Nanobody mutations against an Actinomycetes nucleotide pyrophosphohydrolase

The target was a nucleotide pyrophosphohydrolase from Actinomycetes, or possibly one domain of it: MQCVMQFHRAFGLPGAARPCVAQVPPQLFELRIALLVEEVQEFADAARSGDIVALADALADIAYVTYGAALTYGIDLDAVLREIHRSNMSKLGPDGRPVMRSDGKVLKPITYRRPDVKAVLAVQLPLPFEDTL

The starting nanobody, numbered sequentially along its chain, was: EVQLVESGGGLVQAGGSLRLSCAASGFSVSRRSVYWYRQAPGKQRVVVASIYVLGSIFYSNSVKGRFTISRDNAKNTVYLQMNSLKPEDTAVYYCARRKGPFFPIDFHWGQGTQVTVSS

The two are predicted to dock like this:
């Protein structure tokens, strides 16, 4: 996120300091949608060509555009990703292994907690747009 | 190699119409967002209309309701239908495609086509 924030600040790209949809007009969110769709198509082409360098580049571009969208909406996406990861890892049983039903289905242990993205956004500090110039 | 070639410009009286064409090569207009920009004498290039990869369309306030952007995937061409033309629409019109996913926008530009609207 920090690299993408540096790029956005250096080029004066639109963004918010706090999570907010009201500052993102249709022209801006349609642009963010288009950027992501185009990079997914580049990834698909790279995967079909079997070129590992092009694949790595396309995946990095998808991540870069994803963080760019998060900055546009004022979202600390690293914080959201940590909560998603905590929730995913809470699917492990007490022995640190997946809990399996006899038919092979992965079950949710009693320790599982779903992600609470609302709470993550509610306690988010303002994004540091002023610190990198 | 990505190329964009504009055509259809010319001299027209106020209230008239023109249709600009942007013939694309080196990419598919169905897989990329395409933009029309214009540059009036002594001014910066400004966006006029956009057609995004998923088909969403935007117009600047100065042309909304008068201009229509469209694409023909079979001909690999993007059009700008300009109706109710005004002297203020006099400019060189460029079609453009982004070079990459990042901001600021770095574009492949066409050579431009002159539109002159006489009063």
């Amino acid at each position: 996120m920090q690299c993408v924030m540096q790029f956005h600040r250096a080029f004066g790209l639109p963004g918010a300091a706090r999570p907010c949809v009201a500052q993102v007009p249709p022209q801006l969110f349609e642009l963010r949608i288009a950027l992501l769709v185009e990079e997914v198509q580049e990834f698909a082409d790279a995967a079909r060509s079997g070129d590992i360098v092009a694949l790595a580049d396309a995946l990095a571009d998808i991540a870069y555009v994803t963080y760019g969208a998060a900055l546009t909406y004022g979202i600390d996406l690293d914080a959201v990703l940590r909560e998603i990861h905590r929730s995913n890892m809470s699917k492990l049983g007490p022995d640190g292994r997946p809990v399996m039903r006899s038919d092979g289905k992965v079950l949710k242990p009693i320790t599982y907690r779903r992600p609470d993205v609302k709470a993550v956004l509610a306690v988010q500090l303002p994004l540091p747009f002023e610190d990198t110039l | 190699e990505v190329q964009l070639v504009e055509s259809g410009g010319g001299l027209v009286q106020a209230g008239g119409s023109l249709r600009l064409s942007c013939a694309a090569s080196g990419f598919s207009v169905s897989r990329r967002s395409v933009y029309w920009y214009r540059q009036a004498p002594g001014k910066q290039r400004v966006v006029v209309a956009s057609i995004y990869v998923l088909g969403s369309i935007f117009y600047s306030n100065s042309v909304k309701g008068r201009f229509t952007i469209s694409r023909d995937n079979a001909k690999n061409t993007v059009y700008l239908q300009m109706n109710s033309l005004k002297p203020e629409d006099t400019a060189v019109y460029y079609c453009a495609r982004r070079k990459g996913p990042f901001f600021p926008i770095d574009f492949h530009w066409g050579q431009g086509t002159q539109v002159t609207v006489s009063s």

Every structure described here, like every gain, loss or tie in binding, is a computational estimate and was not measured.

The first trial made S33H in CDR1 of the starting design, the initial template. Binder S33 had hydrogen-bonded to target E38 through both side chain and backbone. With S33H, predicted binding suffered badly, and the mutation was dropped. The variant could not be placed reliably on the target, but a histidine ring was probably too bulky to reproduce serine's close approach to the carboxylate.

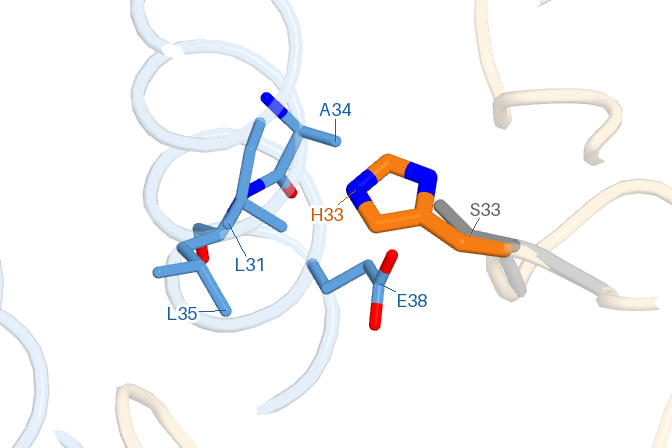
S33H, overlaid on the template's pose, is shown near target L31, A34, L35 and E38, with the old side chain gray, the new one orange and target residues blue. Throughout, dashed lines are the polar contacts of just the one model drawn; the description keeps to bonds found in a majority of the models.

The second trial altered the binder by S33G and R98K. S33 had bonded to target E38, while R98 in CDR3 had formed a salt bridge with that same glutamate and leaned on target L35. The modelled grip was thereby loosened, and the template stood. No dependable structure emerged. Both mutations changed a partner of E38, which may explain the loss, but their effects could not be separated.

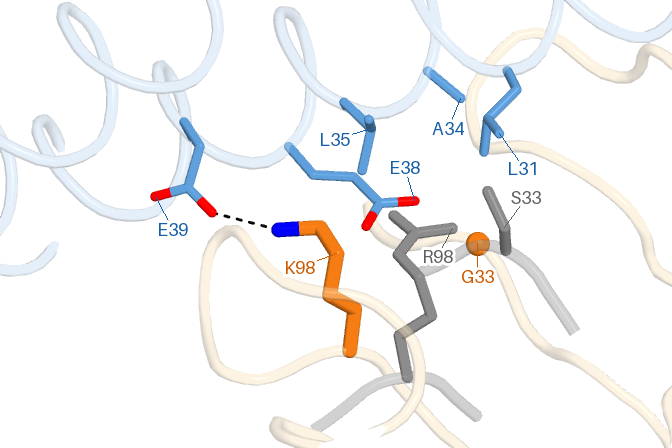
S33G and R98K are shown with target L31, A34, L35, E38 and E39.

The third trial paired F102H with F103Y in CDR3. F102 had rested against target F7 and Y64, and F103 against target L31 and L35. Once these went ahead, the template was predicted to be outperformed, and both were carried forward. H102 kept only the Y64 contact, while Y103 stayed against L31 and L35. Rings with polar groups may have suited a partly exposed site, although the contacts did not explain the gain.

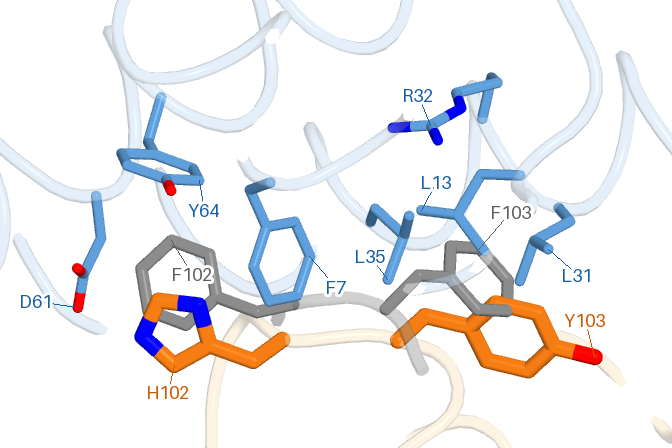
F102H and F103Y are shown with target F7, L31, L35, D61 and Y64.

The fourth trial made F58L in CDR2, where the phenylalanine had touched target Q27. For F58L, computed binding improved, and the mutation joined the template. L58 lay against target P26, Q27 and E30, suggesting that a smaller, branched side chain fitted this stretch of helix better than a flat ring. Elsewhere, binder R98 and I105 gained contact with target L31, while binder Y52 drew away from L31 and A34.

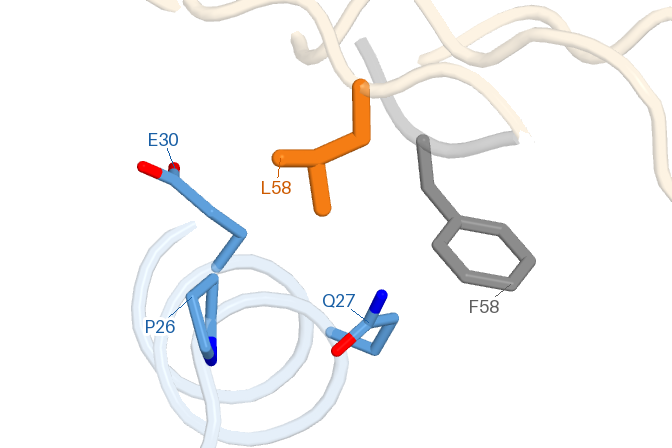
F58L is shown with target P26, Q27 and E30.

The fifth trial made R32Y in CDR1. The arginine had lain along target E38, hydrogen-bonded to Q41 and formed a salt bridge with E42. So altered, the binder had about the same predicted grip, and the template was retained. Y32 still met E38 and hydrogen-bonded to E42, while binder R31 gained a backbone hydrogen bond with Q41. These bonds may have offset the lost charge pair.

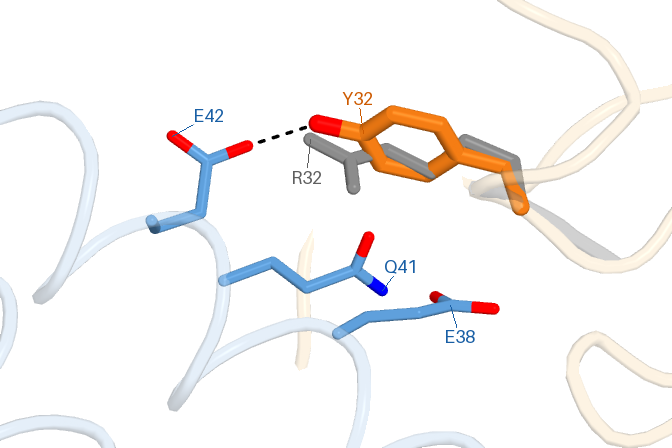
R32Y is shown with target E38, Q41 and E42.

The sixth trial made R31E, replacing a binder arginine that had touched target Q41 and formed a salt bridge with D45. Set against this variant, the template was predicted to be the better binder, and it stayed. E31 put a negative charge close to D45, so an attraction had probably become a repulsion.

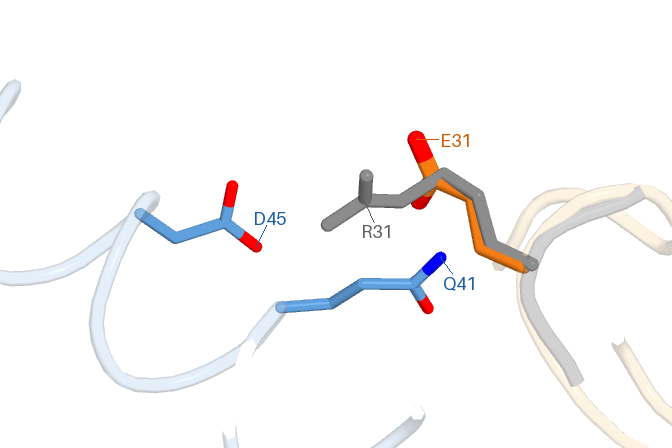
R31E is shown with target Q41 and D45.

The seventh trial combined Y52G in CDR2 with G100E in CDR3. Y52 had rested on target E30, and G100 had only grazed target L35. As for this pair, predicted binding fell sharply, and neither was kept. The binder's placement was too uncertain to yield contacts. Removing the ring may have left a gap, and the added carboxylate may have been unwelcome on so acidic a surface.

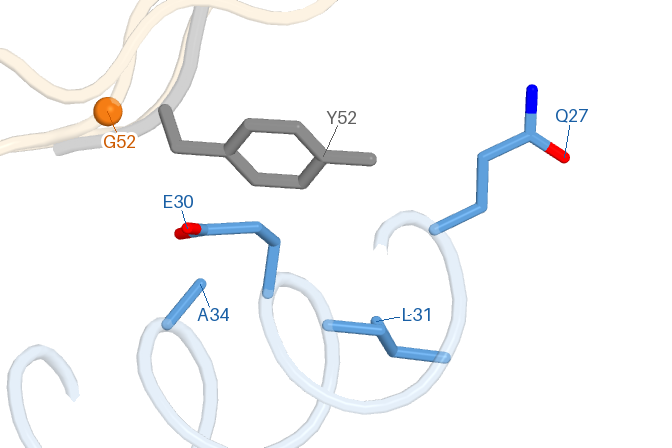
Y52G is shown with target Q27, E30, L31 and A34.

The eighth trial altered the binder by R31Y and R32S. The arginines had formed salt bridges with target D45 and E42 respectively, and between them also contacted Q41 and E38. The computed grip was thereby greatly loosened, and the template stood. Y31 retained contact with Q41, S32 merely brushed E38, and binder I105 left target L31. Stripping both positive charges from a loop facing an acidic helix was the likely cause.

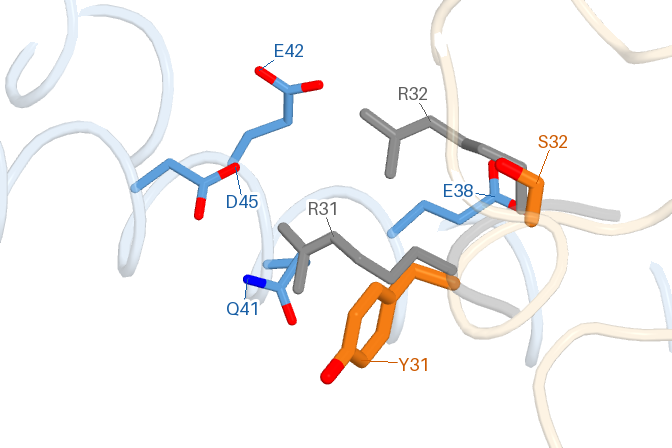
R31Y and R32S are shown with target E38, Q41, E42 and D45.

The ninth trial introduced Y52W and G100W, where the tyrosine had met target E30 and the glycine had scarcely reached target L35. With both in place, the variant roughly matched the template in predicted binding and was not adopted. W52 covered target E30, L31 and A34, and W100 reached target E39 and D61. However, binder S33 lost a hydrogen bond to target E38, and binder V53 lost contact with it, perhaps cancelling the benefit of the larger rings.

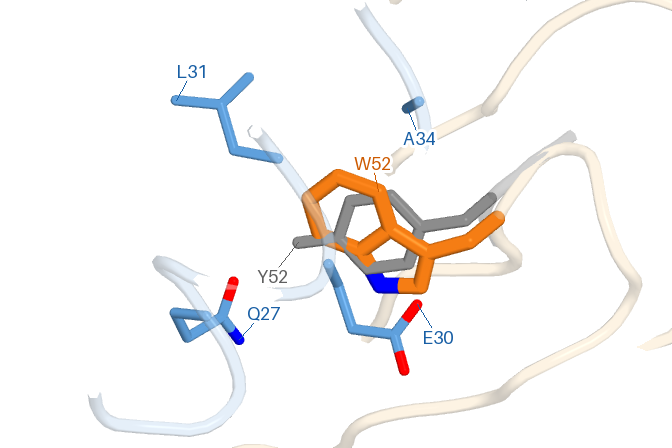
Y52W is shown with target Q27, E30, L31 and A34.

The tenth trial made R98I and I105F in CDR3. Both old residues had touched target L31, and R98 had also held its salt bridge to E38. With these mutations, modelled binding improved, and the variant became the template. I98 only skimmed target L31 and L35, whereas F105 lay against L13, P14 and L31. Binder P104 traded target F11 for L31 and L35, binder Y52 regained A34, and binder R32 lost its salt bridge to E42. Broader nonpolar contact plausibly outweighed the lost charge pairs, though neither mutation was tested alone.

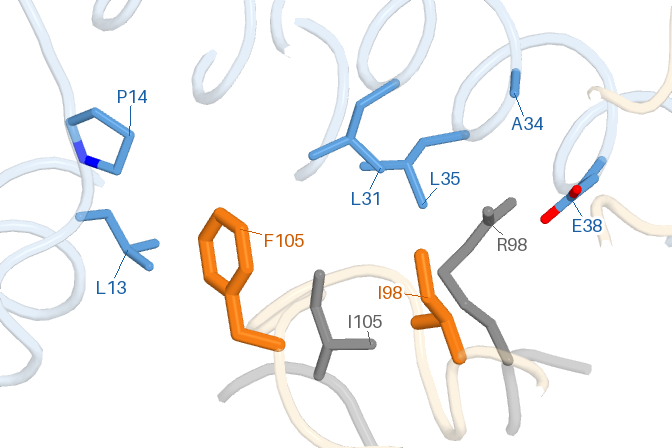
R98I and I105F are shown with target L13, P14, L31, L35 and E38.

The eleventh trial altered the binder by R31F and H102T. R31 had hydrogen-bonded to target Q41 and paired with D45, while H102 by now touched target F7 and Y64 and hydrogen-bonded to D61. The expected grip became much looser, and both mutations were discarded. F31 simply rested on Q41, and T102 on Y64. Losing polar bonds in two loops probably did the damage, despite binder R32 finding a salt bridge with target E42 in place of one with E38.

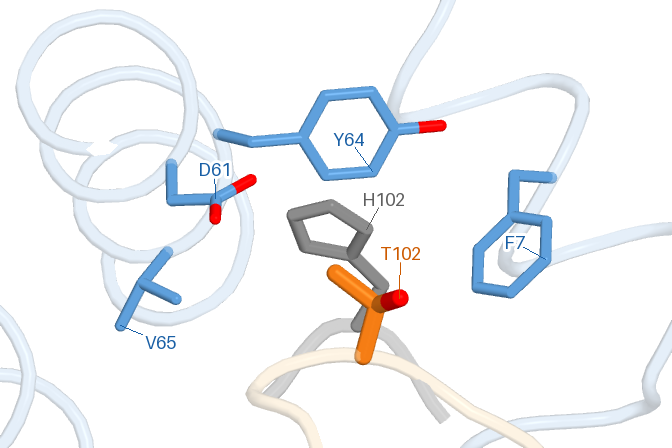
H102T is shown with target F7, D61, Y64 and V65.

The twelfth trial made S56Y in CDR2, where the serine had hydrogen-bonded to target E30. When this went ahead, the template remained the better binder in the predictions and was kept. Y56 touched E30 without bonding to it, presumably because the long side chain carried its hydroxyl past the carboxylate.

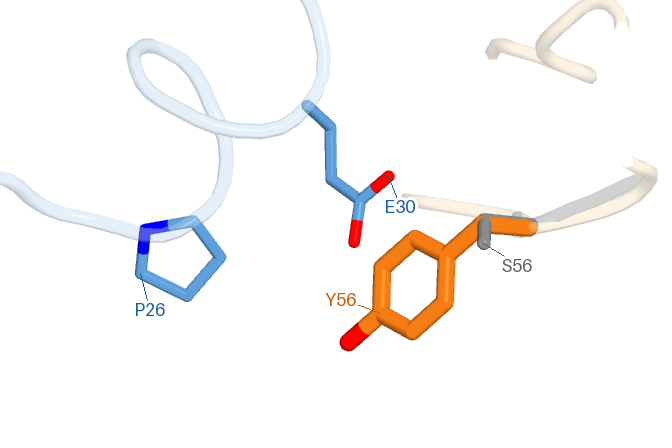
S56Y is shown with target P26 and E30.

The thirteenth trial made Y52W alone, on a template whose tyrosine touched target E30 and A34. On this occasion, predicted binding suffered, and Y52 stayed. W52 added target Q27 and L31 to those contacts, but in CDR3, binder P101 exchanged target E39 and V65 for D61, and binder H102 lost target F7. As in the ninth trial, a larger ring may have gained local contact at the expense of the fit elsewhere.

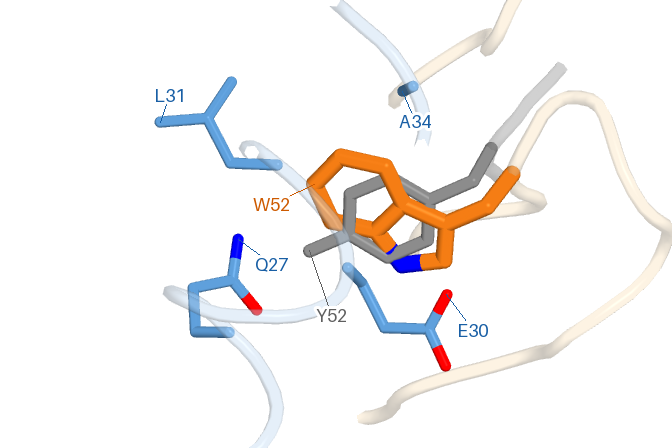
Y52W is shown with target Q27, E30, L31 and A34.

The fourteenth trial altered CDR3 by G100S and Y103I. G100 had no lasting contact with the target, while Y103 had come to lie against target F7, F11 and L13. The modelled grip was thereby weakened, and the template was unchanged. S100 also found no regular partner, and I103 kept F7 and F11 but missed L13. Binder P104 and F105 lost target L35 and L31 respectively, and binder R31 lost its hydrogen bond to Q41. Isoleucine may have filled the nonpolar patch less well, although replacing glycine could also have strained the loop.

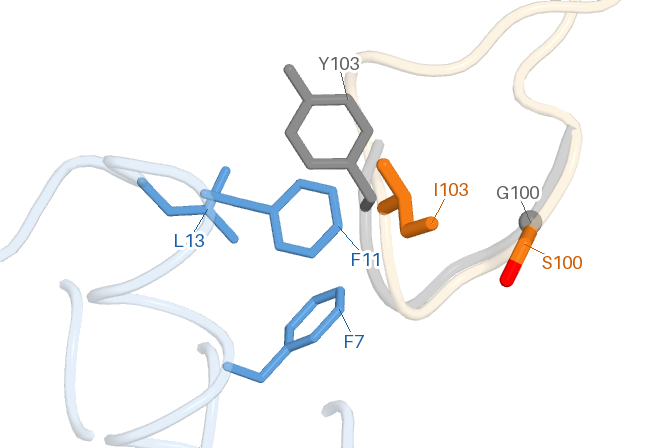
G100S and Y103I are shown with target F7, F11 and L13.

The fifteenth trial combined R31S with Y52P. Binder R31 had bonded to target Q41 and D45, and binder Y52 had covered target E30 and A34. Against this pair, the template was predicted to be by far the better binder, and it was retained. No trustworthy complex was obtained. Serine could not supply the salt bridge, and proline may have distorted CDR2 as well as removing its tyrosine ring.

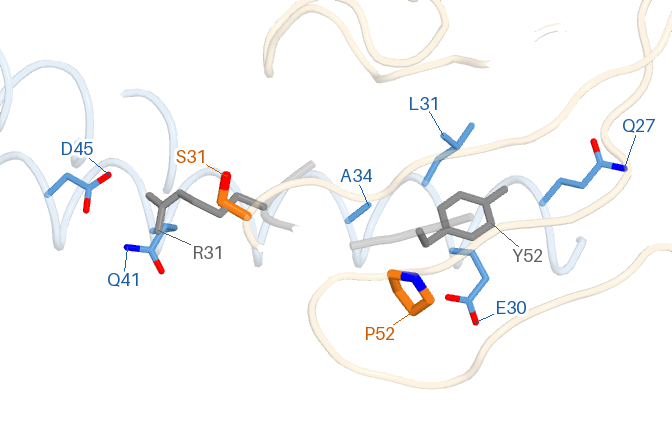
R31S and Y52P are shown with target E30, A34, Q41 and D45.

The best design overall came from the tenth trial and carried F58L, R98I, F102H, F103Y and I105F. It was predicted to bind far better than the starting nanobody, with moderate confidence in the modelled interface.

Its sequence was: EVQLVESGGGLVQAGGSLRLSCAASGFSVSRRSVYWYRQAPGKQRVVVASIYVLGSILYSNSVKGRFTISRDNAKNTVYLQMNSLKPEDTAVYYCARIKGPHYPFDFHWGQGTQVTVSS

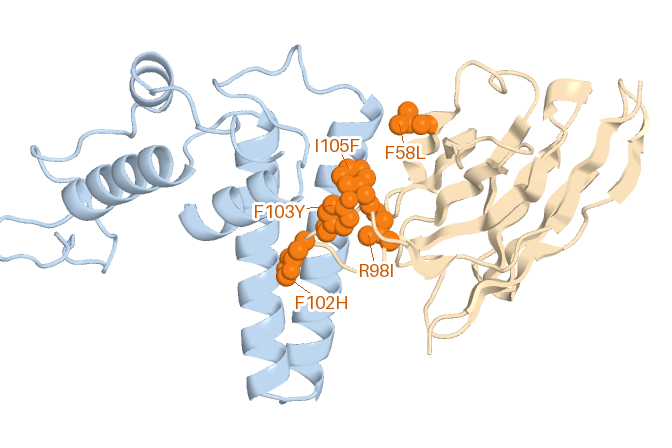
The whole final complex is shown with the target pale blue, the binder pale orange and side chains that differ from the start as orange spheres.

The predictions favored charged and polar partners for the target's acidic residues. Binder R31 engaged target Q41 and D45, and every variant replacing it fared worse, while the small S33 bonded to target E38. Binder position 32 was more forgiving and accepted tyrosine. In CDR2, the preferred set was S56 for its hydrogen bond to target E30, Y52 over E30 and A34, and L58 beside P26 and Q27. Binder V53 and L54 covered target V37 but were never varied.

In CDR3, the predictions favored H102 near target D61 and Y64, followed by Y103, P104 and F105 across the nonpolar surface of target F7, F11, L13, P14, L31 and L35. The salt bridge from binder position 98 was dispensable, at least alongside I105F. All these CDR3 preferences rested on paired mutations or on contacts alone. The changes to avoid were removing or reversing the charge at binder position 31, putting rings at 33 or 56, and probably glycine or proline at 52. Tryptophan at 52 touched more of the target without improving predicted binding, so added bulk was best judged by its effect on the whole interface.